Reshaping a helical minibinder against a YbjN domain

The starting design is an 87-residue helical minibinder that lays its fourth helix across the strands of a YbjN domain-containing protein from Geobacteraceae. All structures and binding outcomes here are computed, not measured.

Target sequence: MAQNALAFEEYLKSQEISLEKNTHEDNTMYVIRDNLEEVGPVSLMALFNDSDRYVTLICYKYFAFPAEKKPAVLEMINTLNAEYTMVKYVETGNALSIQIVVPFHDNFSSEVIVDMVALIFRAMKEEHPRLLKVVQ

Starting binder: SEEADNAGLNPEDREEVAEGEELVEEIRQVLKEAGKNVDAEVVAEVEAKLEKLDAIVMKYAKSGSDRVERLALLLAFLPFVFRQAQQ

Along helix 4, the binder's Leu73, Ala76, Phe77 and Phe80 meet a largely hydrophobic target surface that includes Met29, Val31, Met45, Leu47 and Tyr60. Polar links surround this core: binder Glu69 and Asp54 pair with target Arg33 and Lys61, while binder Arg28 and Gln84 make hydrogen bonds. Each trial swaps binder residues in the parent, meaning the best design so far, and is compared with it.

Trial 1 is Ala76→Glu + Gln84→Lys. Ala76 rests against target Met45 and Tyr60, and Gln84 hydrogen-bonds to target Asn49 and Tyr54. The pair is predicted to weaken binding, and the binder finds no dependable placement. Burying a carboxylate beside a methionine is probably costly, though the loss of the glutamine could matter too.

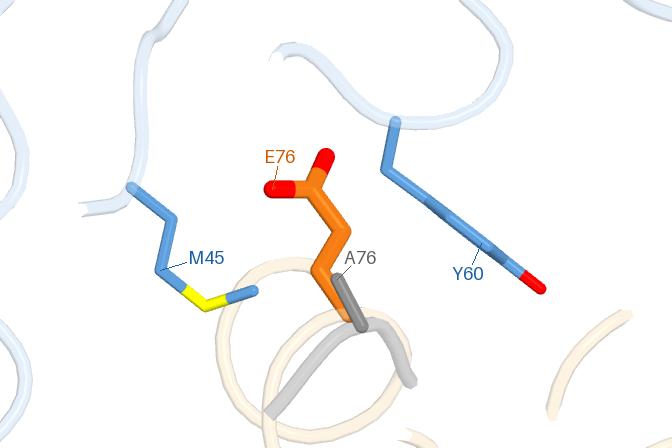
Ala76→Glu beside target Met45 and Tyr60, with the old side chain gray, the new one orange and target residues blue. Throughout, dashed lines are the polar contacts of just the one model drawn; a bond that most other predictions lack is treated as absent in the text.

Trial 2 combines Glu69→Gln + Phe77→Met + Phe80→Met. Glu69 holds the salt bridge to target Arg33, Phe77 spreads over the target from Asn22 to Met29, and Phe80 lies against Asn27, Leu47 and Phe48. This variant comes out behind in the prediction, with an uncertain docking. Flexible methionines may be poor substitutes for broad rings, but the charge pair disappears at the same time.

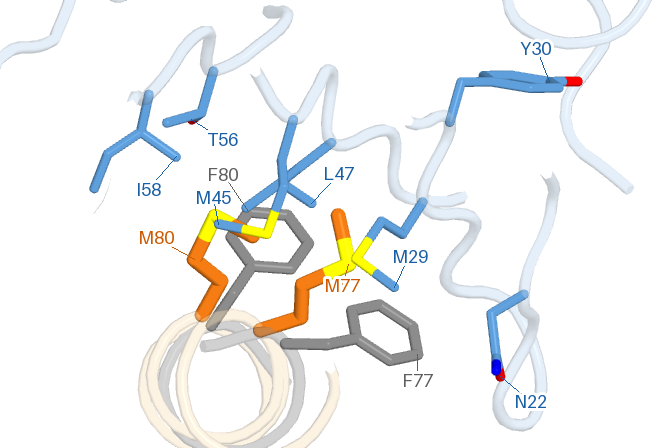
Phe77→Met and Phe80→Met, laid onto the parent's pose, near target Asn22, Met29, Met45 and Leu47.

Trial 3 makes Lys32→Tyr + Leu73→Val. Lys32 only grazes target His24 and Glu25, while Leu73 contacts Val31. Predicted binding is about the same, so the parent stays. Tyr32 remains peripheral, and Val73 reaches target Met29 as well as Val31, suggesting that this site does not need leucine's full length.

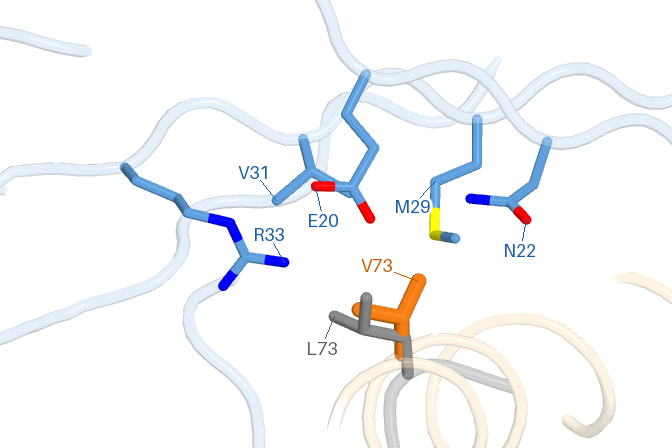
Leu73→Val near target Met29, Val31 and Arg33.

In trial 4, Ala76→Leu + Phe77→His + Phe80→Trp replaces the alanine facing target Met45 and Tyr60 and both rings over the Asn27 region. The result is a poorer predicted binder, whose position cannot be trusted. Added bulk at 76 and 80 may hold the helix off the sheet, and histidine brings polarity into the core.

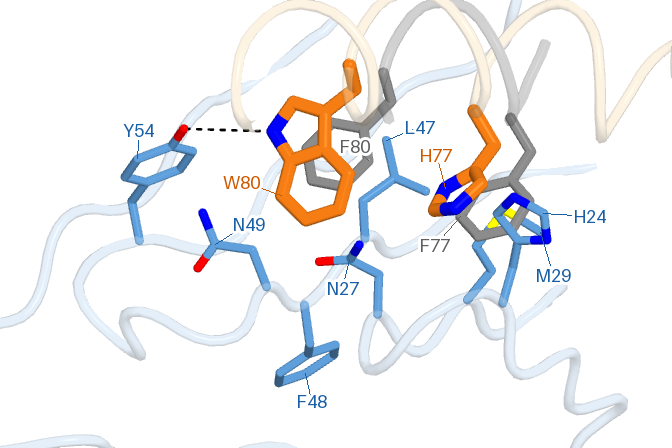
Phe77→His and Phe80→Trp near target His24, Asn27, Met29 and Leu47.

Trial 5 changes helix 2 with Arg28→Val + Lys32→Leu. Arg28 hydrogen-bonds to target Asn22, His24 and the Thr23 backbone, whereas Lys32 is marginal. These swaps are predicted to weaken binding, and no reliable complex emerges. Losing the arginine is the likelier cause, since valine has neither its reach nor its hydrogen-bond donors.

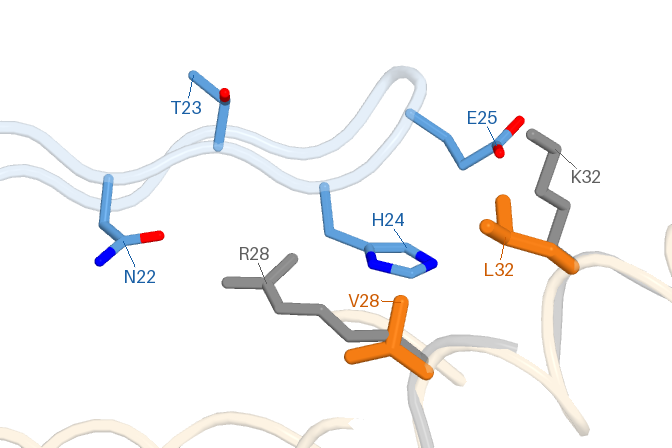
Arg28→Val and Lys32→Leu, laid onto the parent's pose, beside target Asn22, Thr23, His24 and Glu25.

Trial 6 is Ala4→Glu + Leu74→Ala + Phe80→Val. Ala4 has no lasting contact, Leu74 brushes target Asn22, and Phe80 covers Leu47 and its neighbours. The variant falls behind in the prediction and lacks a settled pose. Of the three swaps, shortening Phe80 gives up the most interface, making it the natural suspect.

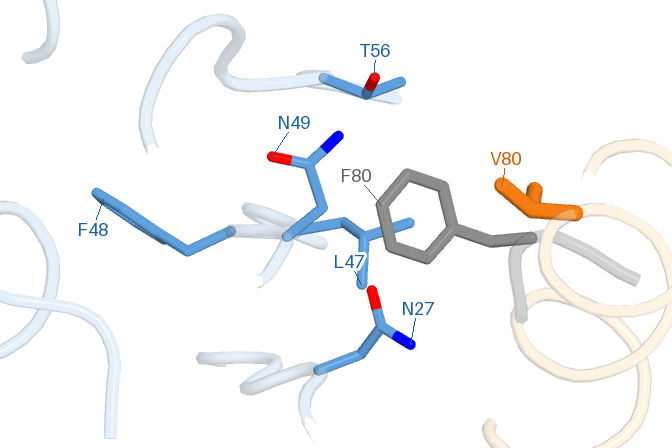
Phe80→Val near target Asn27, Leu47, Phe48 and Asn49.

Trial 7 brings Lys32→Ile + Ala76→Trp + Phe77→Asp, changing the peripheral lysine, the alanine against target Met45 and the ring against Met29. This is a poorer predicted binder, with no convincing placement. Either a large indole in an alanine's space or a charge on the hydrophobic surface could account for it.

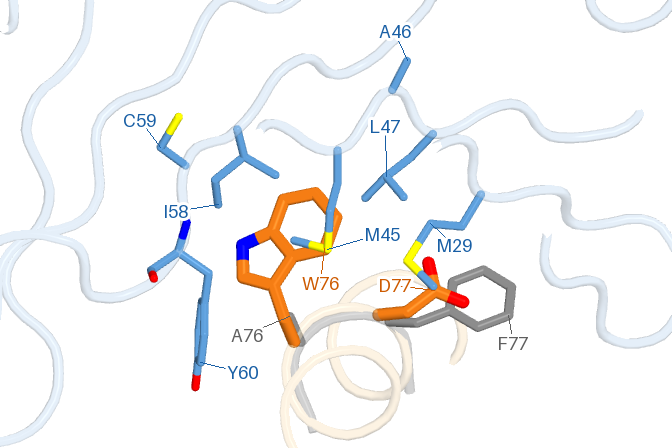
Phe77→Asp and Ala76→Trp, laid onto the parent's pose, near target Met29, Met45, Leu47 and Tyr60.

Trial 8 pairs Met58→Glu + Leu73→Ala. Met58 makes no steady contact, and Leu73 sits on target Val31. The pair is predicted to strengthen binding and becomes the parent. Ala73 now meets target Met29 and Met45, while binder Leu75 picks up Tyr60 and Phe80 picks up Asn49. A smaller side chain may let the helix settle closer, although Glu58, still without a steady partner, could contribute indirectly.

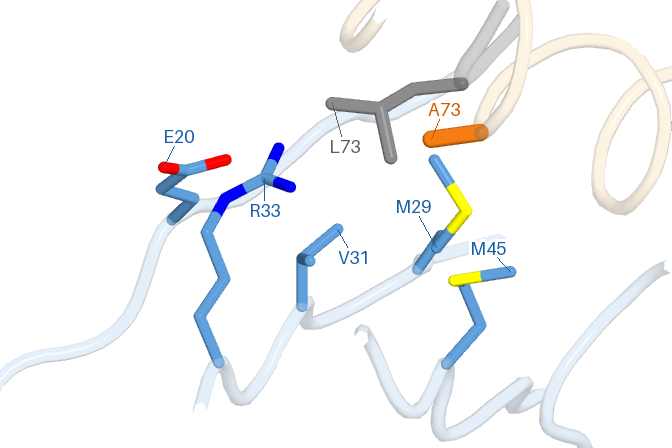
Leu73→Ala among target Met29, Val31 and Met45.

Trial 9 is Glu69→Met + Phe80→Tyr. Glu69 pairs with target Arg33, and Phe80 contacts Asn27, Leu47, Phe48 and Asn49. The variant comes out far behind in the prediction, without a credible docking. In this parent, there may be nothing to make up for the lost salt bridge, or no easy fit for the added hydroxyl.

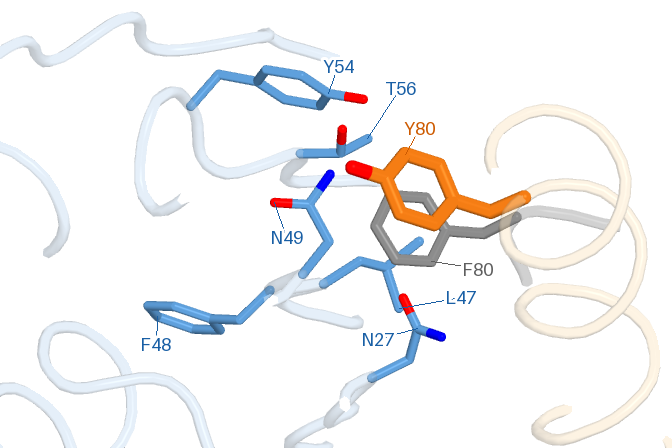
Phe80→Tyr, laid onto the parent's pose, near target Asn27, Leu47 and Asn49.

Trial 10 makes Lys62→Arg + Glu69→Met, replacing a loop lysine with no steady contact and the partner of target Arg33. Predicted binding weakens sharply, and the pose is again uncertain. Met69 is shared with the previous trial, which suggests that this parent leans on its salt bridge.

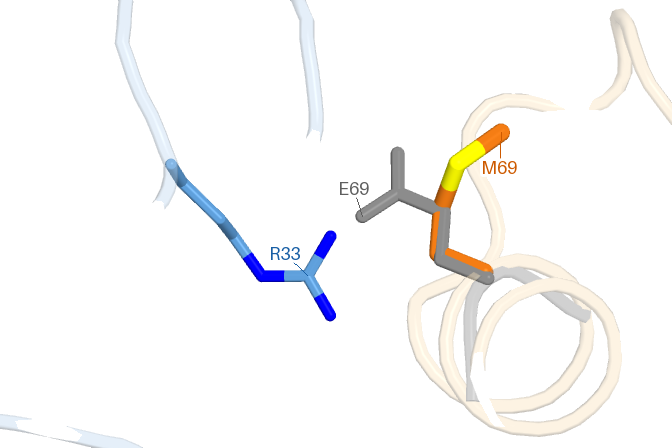
Glu69→Met, laid onto the parent's pose, beside target Arg33.

In trial 11, Ala73→Ser + Phe80→Leu alters the contacts with target Met29 and Met45 and with the Leu47 patch. It is a much poorer predicted binder, and the complex is ill-defined. Serine puts a hydroxyl between methionines and leucine gives up the flat ring, so either could be responsible.

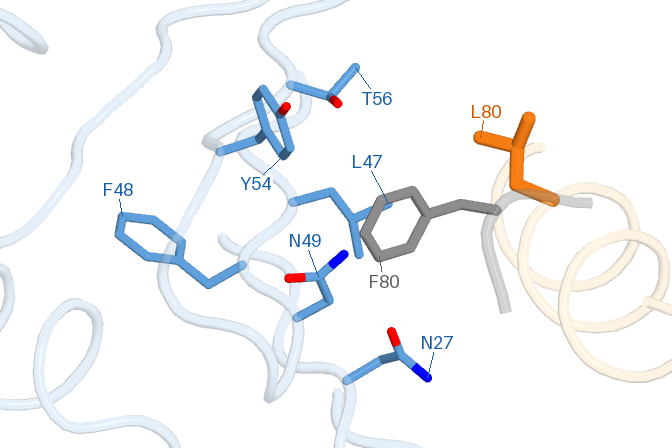
Phe80→Leu near target Asn27, Leu47, Phe48 and Asn49.

Trial 12 is Lys62→Arg + Pro79→Ile, at positions that have no steady target contact. It comes out ahead in the prediction and is carried forward. Ile79 lies against target Tyr60, though the binder's Leu75 loses that contact and Phe80 loses Asn49. Arg62 has no steady partner. Isoleucine plausibly helps by adding hydrophobic surface and restoring the backbone NH that proline denies a helix, but it is not tested alone.

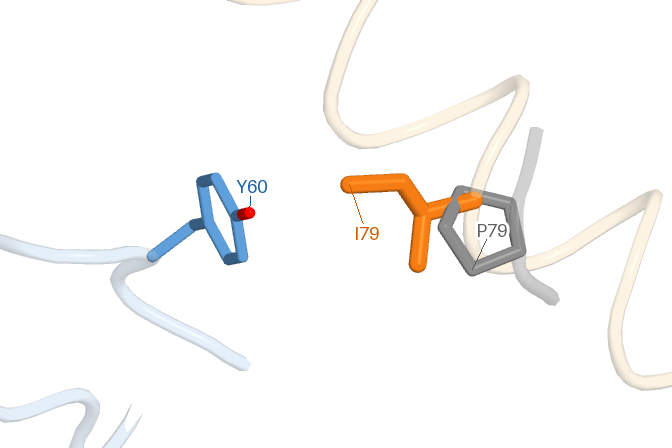
Pro79→Ile beside target Tyr60.

Trial 13 combines Glu69→Met + Ala76→Gly + Phe80→Tyr. The old residues contact target Arg33, the Met45 and Tyr60 pair, and the Leu47 patch, respectively. This set is predicted to strengthen binding greatly, and it becomes the parent. The pose shifts: Met69 nestles against target Val42 and Tyr62, Gly76 only skims Met45 and Tyr60, and Tyr80 covers Leu47 while hydrogen-bonding to Asn49. Binder Glu58 now reaches target Lys61 and the Asn94 backbone, and Arg28 bonds to Asn22 but releases Thr23 and His24.

Met69 and Tyr80 are the very pair that fared badly in trial 9. Removing the methyl at 76 may permit a seating that suits them, but Arg62 and Ile79 have also arrived since then, so glycine cannot take sole credit.

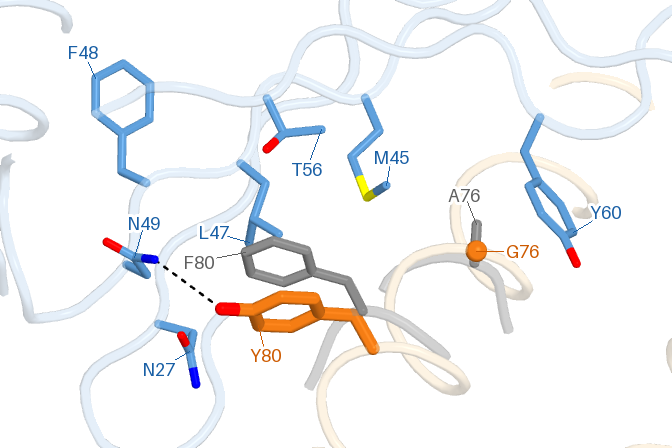
Phe80→Tyr and Ala76→Gly near target Met45, Leu47, Asn49 and Tyr60.

Trial 14 makes Gly35→Lys + Asp54→Ser. Gly35, in a loop, brushes target Glu25, and Asp54 forms a salt bridge with Lys61. The outcome is a far poorer predicted binder. Ser54 scarcely reaches Lys61, Lys35 finds no steady partner, and binder Arg70 loses its packing against target Arg33. The missing charge pair is the simplest explanation, though replacing a loop glycine may also strain the binder.

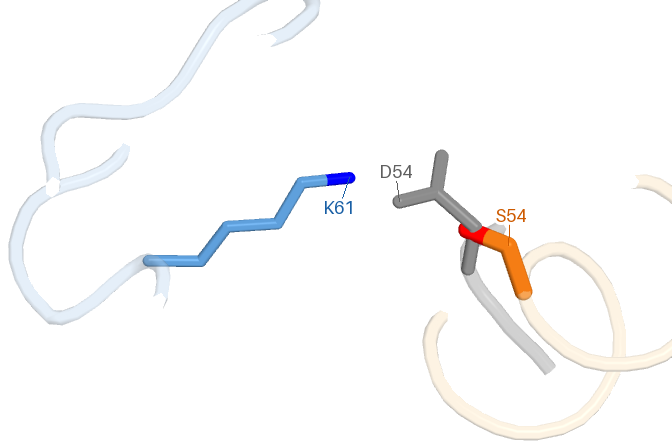
Asp54→Ser beside target Lys61.

Trial 15 is Arg62→Gln + Ala72→Leu. In the shifted pose, Arg62 lies along target Phe63 and Ala64 and hydrogen-bonds to the Ala64 backbone, while Ala72 is just within reach of Tyr60. The variant comes out behind in the prediction. Leu72 does engage Tyr60, but Gln62 has no steady contact, and binder Glu58 loses its salt bridge to target Lys61. The new packing apparently fails to repay those losses.

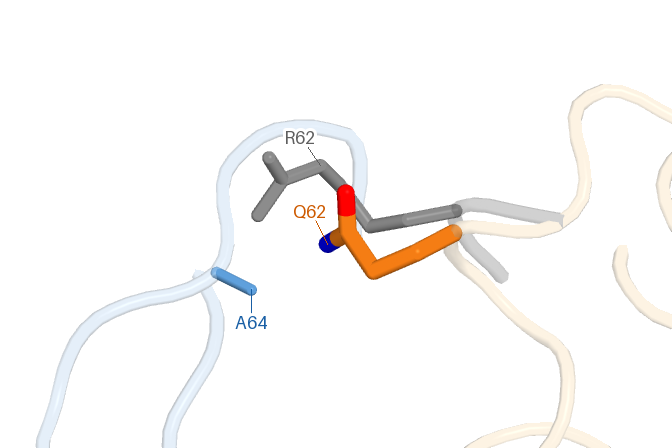
Arg62→Gln beside target Ala64, with the old binder laid onto the new pose.

Trial 16 joins Glu58→Gln + Met69→Leu + Leu74→His. Glu58 engages target Lys61 and Asn94, Met69 contacts Val42 and Tyr62, and Leu74 grazes Glu20, Asn22 and Met29. Together they are predicted to weaken binding. Leu69 keeps the hydrophobic contacts and adds target Pro41, and His74 hydrogen-bonds to Glu20. Gln58, however, has a hydrogen bond to Lys61 in place of a salt bridge, and binder Arg70 slips off target Arg33. Neutralising position 58 is a plausible cost.

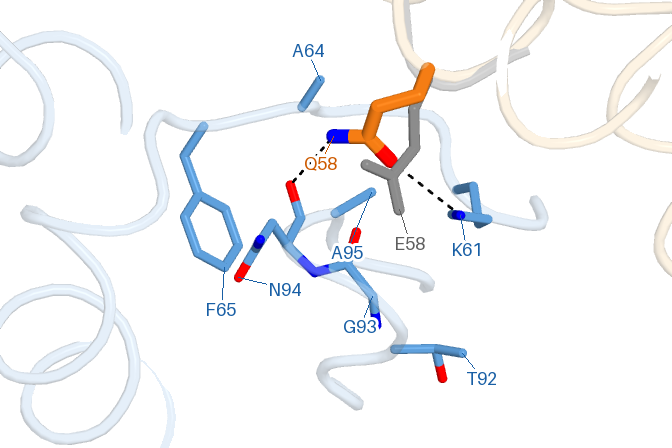
Glu58→Gln near target Lys61, Gly93 and Asn94.

Trial 17 is Asp54→Phe + Ser65→Ala. Asp54 pairs with target Lys61, and Ser65 lightly touches Pro41. The variant lands far behind in the prediction, with no trustworthy pose. Both a small and a large uncharged residue at 54 have now accompanied steep losses, which points to the carboxylate.

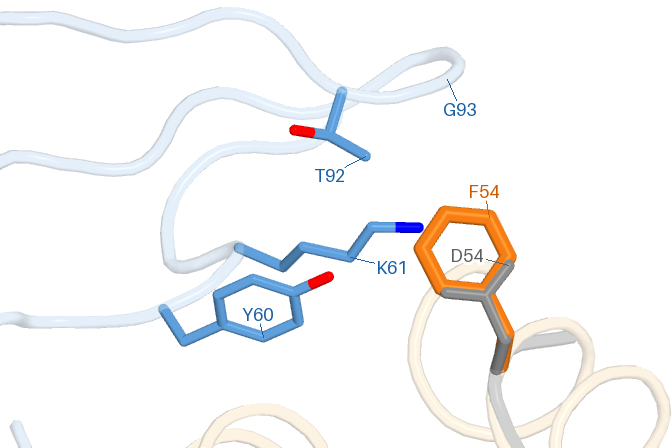
Asp54→Phe, laid onto the parent's pose, near target Tyr60, Lys61 and Thr92.

Trial 18 makes Asp66→Glu + Ile79→Leu. Asp66 forms a salt bridge with target Arg33 and touches Pro41, and Ile79 rests on Tyr60. Predicted binding is essentially unchanged, and the parent is kept. Glu66 retains the bridge and Leu79 the contact with Tyr60, so chemical character seems to matter more here than exact shape.

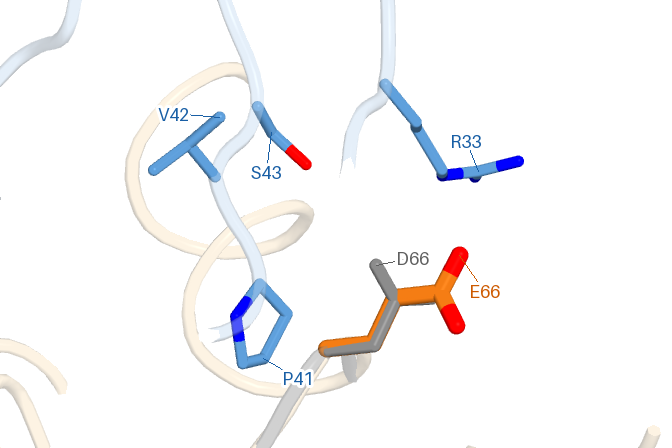
Asp66→Glu near target Arg33 and Pro41.

The best design overall is that of trial 13, carrying Met58→Glu + Lys62→Arg + Glu69→Met + Leu73→Ala + Ala76→Gly + Pro79→Ile + Phe80→Tyr. It is a far better predicted binder than the start, with a confidently modelled interface.

Final binder: SEEADNAGLNPEDREEVAEGEELVEEIRQVLKEAGKNVDAEVVAEVEAKLEKLDAIVEKYARSGSDRVMRLAALLGFLIYVFRQAQQ

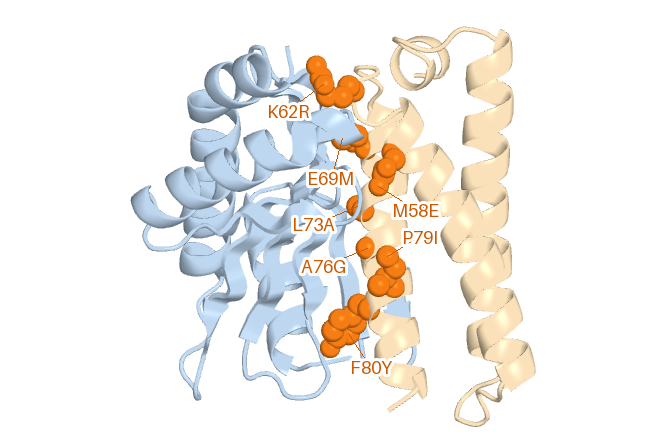
The whole final complex, with the target pale blue, the binder pale orange and side chains that differ from the start as orange spheres.

Against this target, the predictions favor a helix that lies close to the sheet, with small residues at binder positions 73 and 76 and aromatic rings at 77 and 80. Phe77 spans target Met29, Met45 and Leu47, while Tyr80 covers Leu47 and bonds to Asn49. Aliphatic side chains at 75 and 79 suit target Tyr60. Methionine at 69 suits Val42 and Tyr62, but only in the shifted pose, where binder Asp66 pairs with target Arg33.

Around that core, the predictions favor acids at binder positions 54 and 58 for target Lys61, and arginines at 28 and 62 for target Asn22 and the Ala64 backbone. Binder Arg70 and Gln84 add links to target Glu20 and Asn27. The changes to avoid appear to be bulk or charge at 76, polar residues at 73 or 77, loss of either ring, and removal of the acids facing Lys61. Because the swaps come in groups, each of these preferences remains an inference, and one that can change with the pose.